The target was an organic solvent tolerance-like N-terminal domain-containing protein from Planctomycetota, possibly a single domain of it. Its binding site combined β-strands bearing hydrophobic side chains, a short stretch of helix and a loop rich in glycine and charged residues.

Target sequence: MDQEARRLWMRDRCVIRTKEMLLKSDRVNALMTEDGKGLESLLALGKVHAVRRADGTNIYGDRLAFRFKDQDLRVYGEPYAVADTGRTTARQEQIRVYEKKHPKTGQMIRYTEMVGGSDGVRIEIVERPRK

Starting nanobody (VHH) sequence: QVQLQESGGGLVQAGGSLRLSCAASRSISSINAMNWYRQPPGMQRELVATITKEDLEIYADSVKGRFTISRDRARNTVYLQMNSLKPEDTGVYYCNAIAYNPGTRRYDSYWGQGTQVTVSS

Folding the sequences together gives this model.
């Protein structure tokens, strides 16, 4: 399959709206699935600024990758987060937002993970997943 | 296989609004992405807004907050609402559809004929 034929892209500063966030970057690419049924991934490149709609958290970095299959969001390029209160995290190697099924209840739980910061602390934000 | 017809262009004063429409010859529920491009005088065609089947919206920063892409599945029509228009928005606006062809297992691109938008100061 020709991967470029499945790719939508916009260059020269972009704004991306989804149900979950508002995202700005210098470029964005959306990859459609090989079977024509949906989207596979989103890649935002350059001066990434994402605002999460659920809690107003701002995430900054150089590159953002999102996989639609498992709702896995990753931000790179010494990313950091700013809460709606203005409180700012240290720079990280990666900020990751993902969903996992709780092993006891079966409920889908969304996590935000700070990877490679000064103490490596994983920060968990539990919220009700959307259907 | 997909025919597209734009309408709604015209002459408007700066600060004004226009709504462009793009009627599709087949169900827009089966079209993977609908795009609006514009071609300013003497310049290359540029992508302005995208809406995907999944309601992902992508905008050029130059039109953010002023333009909104939307669709009406019942009318098989995609819209571009253009507010706070500027002379820089002048150009020919084209509707474009990206649709998967299961026979060839490829994504095909279809274009309308374009509609002129002129914004005067």
């Amino acid at each position: 399959m020709d991967q470029e034929a499945r790719r939508l892209w916009m260059r020269d500063r972009c704004v991306i709206r989804t149900k979950e966030m508002l995202l700005k970057s210098d470029r964005v690419n959306a990859l459609m699935t090989e079977d024509g049924k949906g989207l596979e991934s989103l890649l935002a490149l350059g001066k990434v600024h994402a605002v999460r709609r659920a809690d107003g958290t701002n995430i900054y970095g150089d590159r953002l990758a999102f996989r639609f299959k498992d709702q896995d969001l990753r931000v790179y390029g010494e990313p950091y987060a700013v809460a709606d209160t203005g409180r700012t995290t240290a720079r990280q190697e990666q900020i990751r937002v993902y969903e996992k099924k709780h092993p006891k209840t079966g409920q889908m739980i969304r996590y935000t993970e700070m990877v490679g910061g000064s103490d490596g602390v994983r920060i968990e934000i539990v919220e009700r997943p959307r259907k | 296989q997909v025919q597209l017809q734009e309408s709604g262009g015209g002459l408007v004063q700066a600060g004004g609004s226009l709504r462009l429409s793009c009627a599709a010859s087949r169900s827009i529920s089966s079209i993977n992405a609908m795009n609006w491009y514009r071609q300013p005088p003497g310049m290359q065609r540029e992508l302005v807004a995208t809406i995907t089947k999944e309601d992902l919206e992508i905008y050029a920063d130059s039109v953010k907050g002023r333009f909104t892409i939307s669709r009406d599945r019942a009318r098989n029509t995609v819209y571009l609402q253009m507010n706070s228009l500027k002379p820089e928005d002048t150009g020919v606006y084209y509707c474009n559809a990206i649709a998967y062809n299961p026979g060839t297992r490829r994504y095909d691109s279809y274009w309308g004929q374009g509609t002129q938008v002129t914004v005067s100061s």

All structures and binding effects described here were inferred by computation, and none was measured. Numbering is sequential along each chain and follows no antibody scheme.

In the starting model, the binder's CDR2 paired backbone to backbone with the target strand containing V15 and R17, while CDR1 and CDR3 met the target loop around G36. Each variant was made from, and compared with, the best design so far, called the incumbent.

With E54→F + R105→S, predicted affinity fell sharply. Binder E54 had rested against target G38 and L39 and hydrogen-bonded to the L39 backbone, whereas binder R105 had no steady partner. The variant could not be placed reliably. Phenylalanine cannot make that side-chain bond, a possible cause, although the mutations were not separated here.

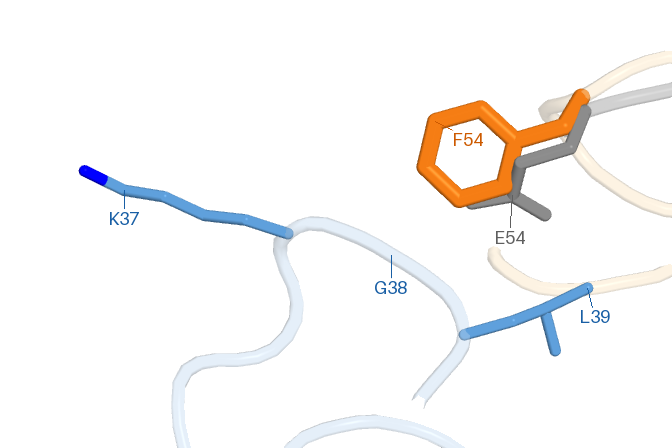
E54→F laid onto the incumbent's pose near target K37, G38 and L39, with the old side chain gray, the new one orange and target residues blue. In every panel, a dashed line is a polar contact in that particular model; the text follows the consensus of the predictions, so the two can differ.

N32→D was strongly disfavored by the calculation. In CDR1, N32 had hydrogen-bonded to the backbone of target G36, and no dependable binding mode emerged with aspartate. Replacing an amide with a carboxylate plausibly removed a needed donor and brought negative charge toward an acidic stretch of the loop.

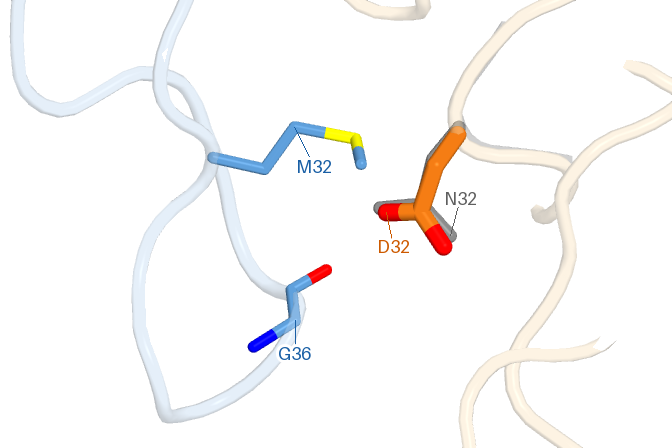
N32→D laid onto the incumbent's pose near target M32 and G36.

Y107→W made the nanobody far less likely to bind, by the model. This CDR3 tyrosine had lain against target R6, M32 and G36 and bonded to the backbones of T33 and G36. The variant's placement was uncertain, perhaps because tryptophan is bulkier and lacks the hydroxyl.

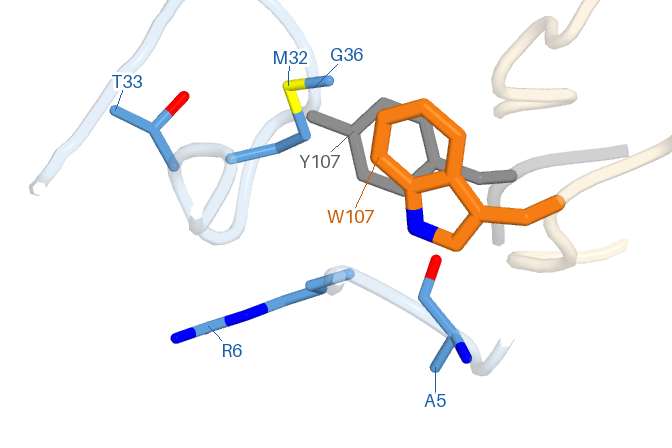
Y107→W beside target R6, M32, T33 and G36.

For Y107→D, the predicted effect was strongly negative. The tyrosine's contacts with the target helix and loop gave way to no reliable arrangement. Aspartate was probably too short to span them and too polar to cover target M32.

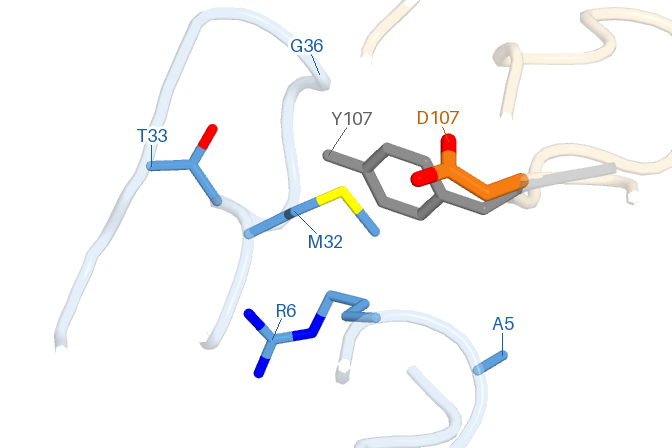
Y107→D laid onto the incumbent's pose near target R6, M32, T33 and G36.

After D55→H + Y107→M, the modelled interaction became much weaker. Binder D55 had only grazed target R17, and the variant found no convincing position. Loss of the ring and hydroxyl of binder Y107 seemed the likelier cause, but the histidine may have contributed.

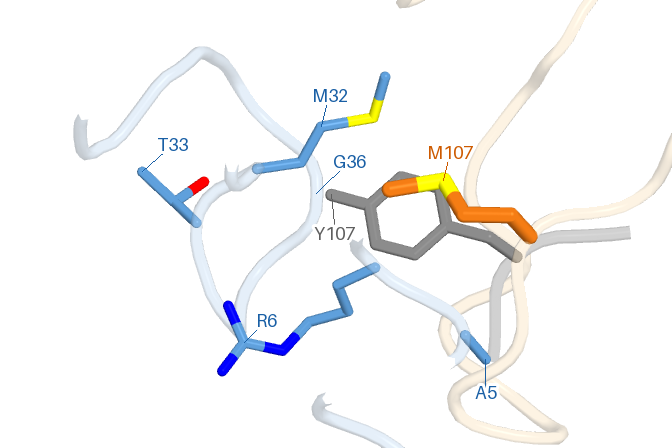
Y107→M beside target R6, M32, T33 and G36.

Y59→V + R105→F lowered predicted affinity greatly. Binder Y59 had paired with target V15 through the backbone, R105 had no lasting contact, and the new complex was too uncertain to interpret. Valine can make the same backbone bond, so the contacts did not explain this result.

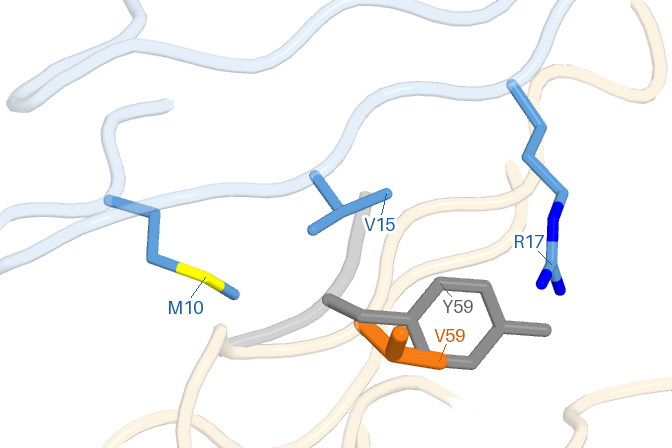
Y59→V laid onto the incumbent's pose near target M10, V15 and R17.

I58→M + A99→V was favored by the calculation and became the incumbent. In CDR2, M58 covered target M10, I16 and V28, as isoleucine had, while CDR3 position 99 had no steady contact before or after. Binder L56 gained contact with target T18, L42 and F68, although binder Y107 lost its bond to target G36. Flexible methionine may have let CDR2 settle more closely on the hydrophobic surface, but neither mutation could be credited alone.

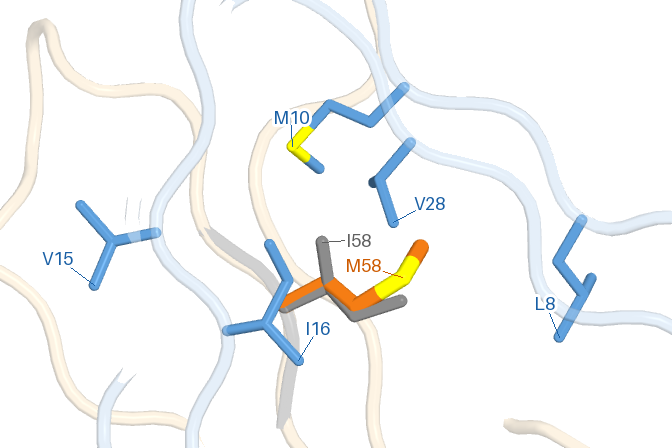
I58→M beside target M10, I16 and V28.

With L56→I, predicted affinity rose, and the mutation was carried forward. Leucine at this CDR2 position had touched target I16, T18, L39, L42 and F68. Isoleucine kept only T18 and F68, while binder Y107 recovered its bond to target G36. The gain evidently did not come from broader packing; a β-branched residue may have better suited the adjoining paired strand.

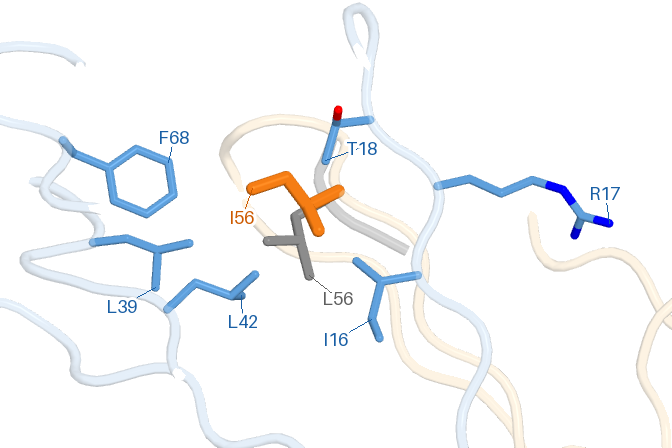
L56→I beside target I16, T18, L39, L42 and F68.

T52→G + R105→S had a strongly negative predicted effect. Glycine removed the packing of CDR2 residue T52 against target L39, and serine ended a glancing contact with target M1. The nanobody shifted: its E54 lost target G38 and the bond to L39, and its Y107 lost the bond to target G36. Glycine may have left CDR2 both less supported and more flexible.

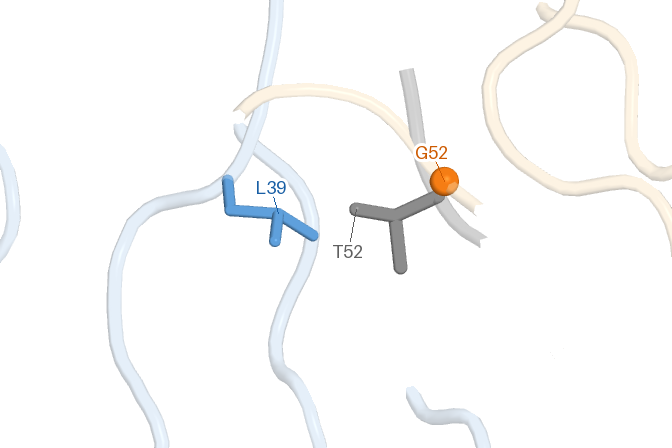
T52→G beside target L39.

D55→E left predicted affinity about the same and was not adopted. Either acid at this CDR2 position merely brushed target R17, so the extra methylene apparently reached nothing useful.

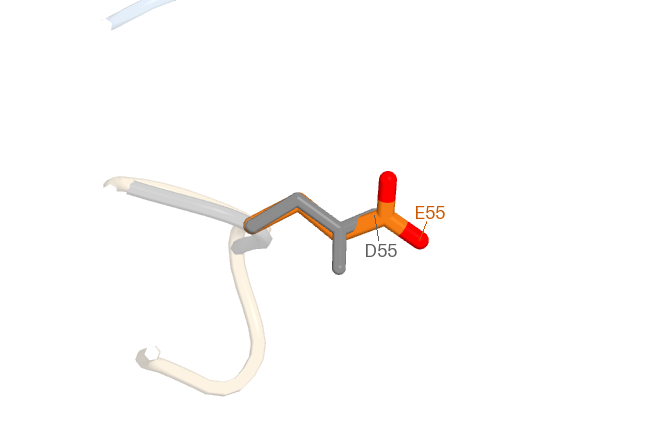
D55→E, with no target residue close enough to be drawn.

K53→R made little difference to the modelled interaction, and the incumbent stood. The CDR2 lysine had skimmed target G36 and K37, whereas arginine hydrogen-bonded to their backbones. The cost of desolvating and ordering the guanidinium group may have offset these bonds.

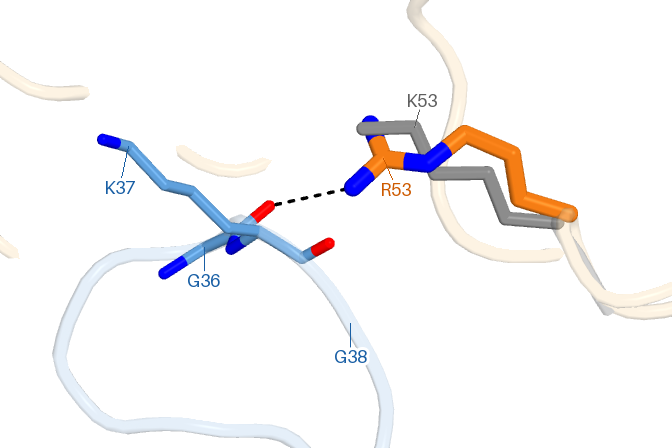
K53→R beside target G36, K37 and G38.

For R105→S, the predicted effect was roughly neutral, and arginine was retained. Its faint contact from CDR3 to target M1 disappeared. Since serine alone was tolerated on the same incumbent, T52→G probably caused the loss in the earlier pair.

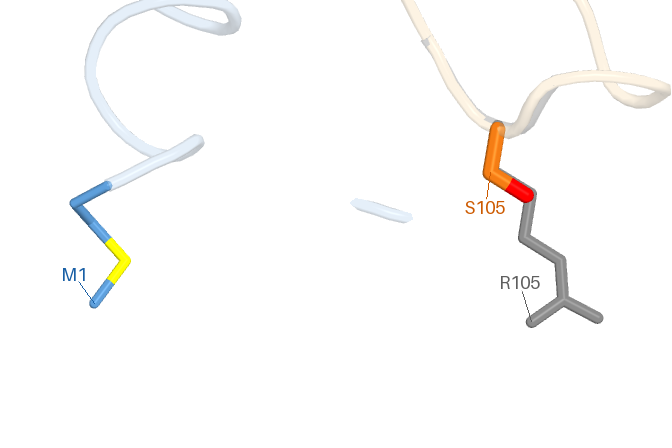
R105→S beside target M1.

Y59→S + Y107→T was far less likely to bind, by the model. Binder S59 kept the backbone bond to target V15 but lost the packing that tyrosine now made against R17. Binder T107 touched and bonded to target A5 in place of the tyrosine's contacts with R6, M32, T33 and G36. Binder N32 and Y100 gained contact with target M32, and Y100 with target R6, apparently without making up for the missing rings. Either mutation could have contributed.

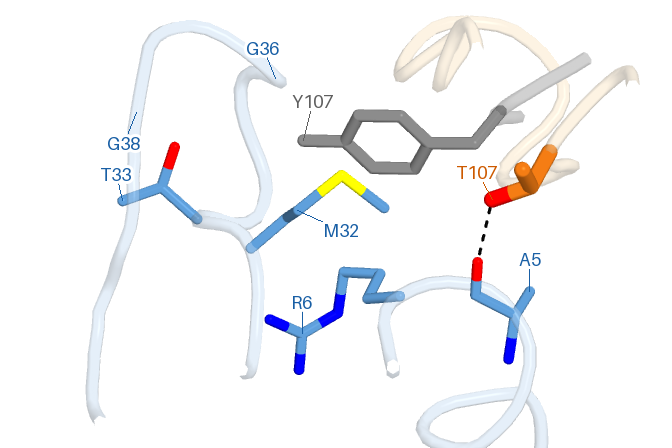
Y107→T beside target A5, R6, M32, T33 and G36.

The calculation strongly disfavored E54→F + N101→D. Binder F54 lay against target K37 and G38, giving up both packing and hydrogen bonding with L39, although binder I56 now reached that leucine. CDR3 position 101 had no stable contact in either form. Both variants containing F54 thus pointed to a role for the glutamate, though neither isolated it.

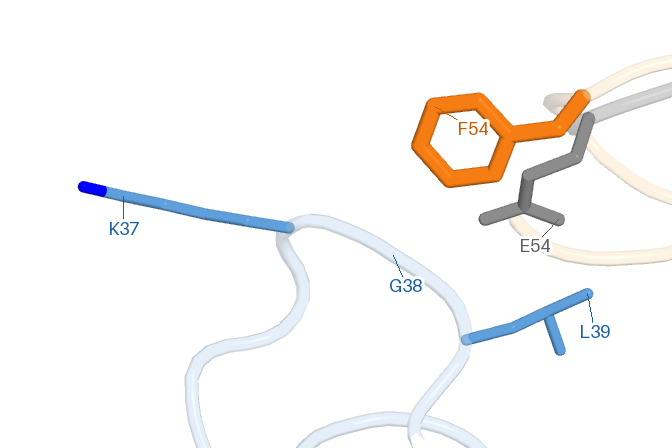
E54→F beside target K37, G38 and L39.

I56→M + Y107→H weakened the modelled interaction greatly. Binder M56 kept target T18 and exchanged F68 for I16, L39 and L42, resembling the earlier leucine. Binder H107 retained target R6, M32 and the bond to T33 and added A5, but lost G36 altogether. The shorter ring, the loss of β-branching, or both may have been responsible.

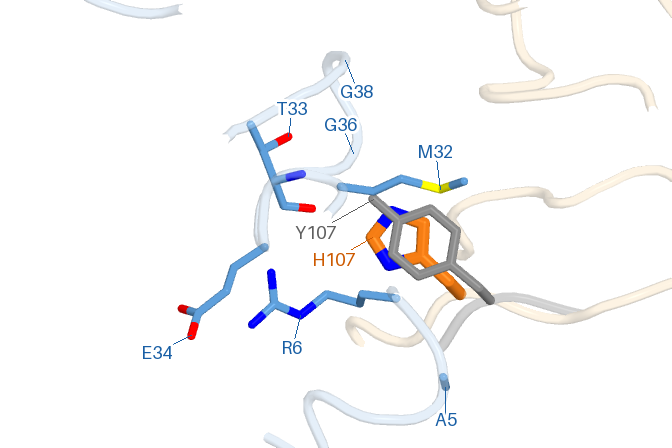
Y107→H beside target A5, R6, M32, T33 and G36.

With Y100→D, predicted affinity dropped steeply. This CDR3 tyrosine had lain along target E34, D35 and G36 and bonded to the E34 backbone; the variant had no trustworthy placement. Aspartate probably both removed that broad surface and was repelled by the target's acidic side chains.

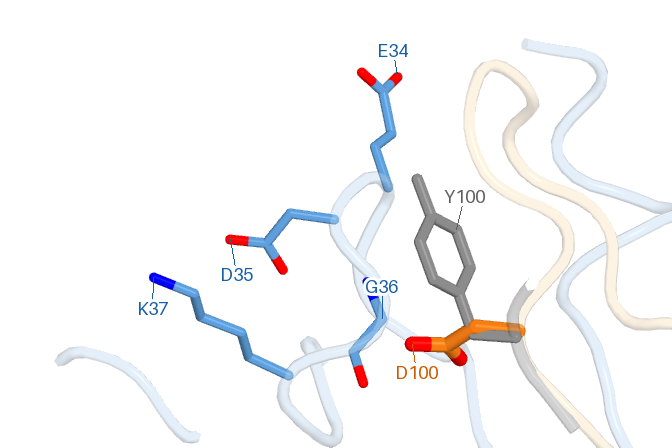
Y100→D laid onto the incumbent's pose near target E34, D35 and G36.

Y107→R was less likely to bind, by the model. Arginine touched target A5 and bonded to the R7 backbone, abandoning the tyrosine's partners. Binder I98 lost target M32 and binder Y100 lost target E34, while binder N32, A33 and E57 gained target M32, L8 and R17, respectively. These new contacts may have partly compensated for the looser hold of CDR3 on the loop.

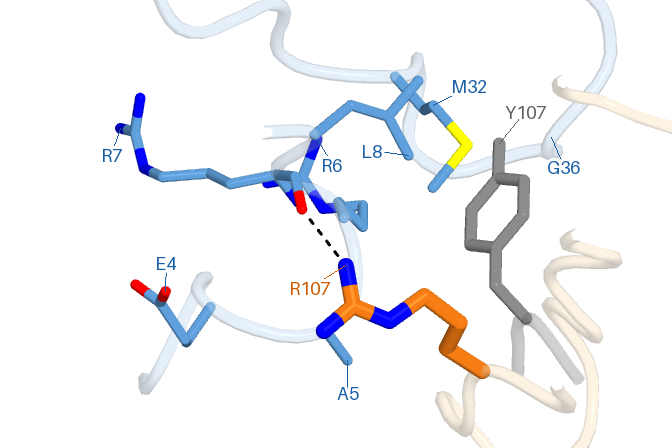
Y107→R beside target A5, R6, R7, M32 and G36.

The best design overall carried L56→I + I58→M + A99→V. It was far more likely to bind than the starting nanobody, by the model, and its interface was predicted with moderate confidence.

Final sequence: QVQLQESGGGLVQAGGSLRLSCAASRSISSINAMNWYRQPPGMQRELVATITKEDIEMYADSVKGRFTISRDRARNTVYLQMNSLKPEDTGVYYCNAIVYNPGTRRYDSYWGQGTQVTVSS

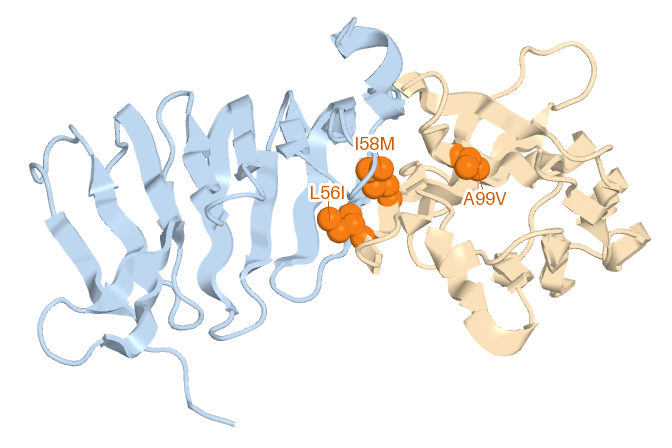
The final complex, with the target pale blue, the binder pale orange and side chains that differ from the start as orange spheres.

The predictions favored a binder that held the target's strand and loop together. Along the strand, binder E57, Y59 and D61 made backbone bonds to target R17, V15 and R13. Beside them, the preferred side chains were hydrophobic: β-branched I56 against target T18 and F68, and M58, tested only together with V99, against target M10 and I16. At the loop, the model favored side chains that bond to exposed backbone, namely an amide at binder position 32, tyrosines at 100 and 107, and probably glutamate at 54, supported by T52 against target L39.

The calculations argued against aspartate at binder positions 32, 100 and 107, and probably against glycine at 52 and phenylalanine at 54. Every variant that replaced binder Y107 was disfavored, suggesting a need for both its ring and its hydroxyl. Mild polar changes at binder positions 53, 55 and 105 were tolerated without benefit, and added contacts alone did not reliably raise predicted affinity.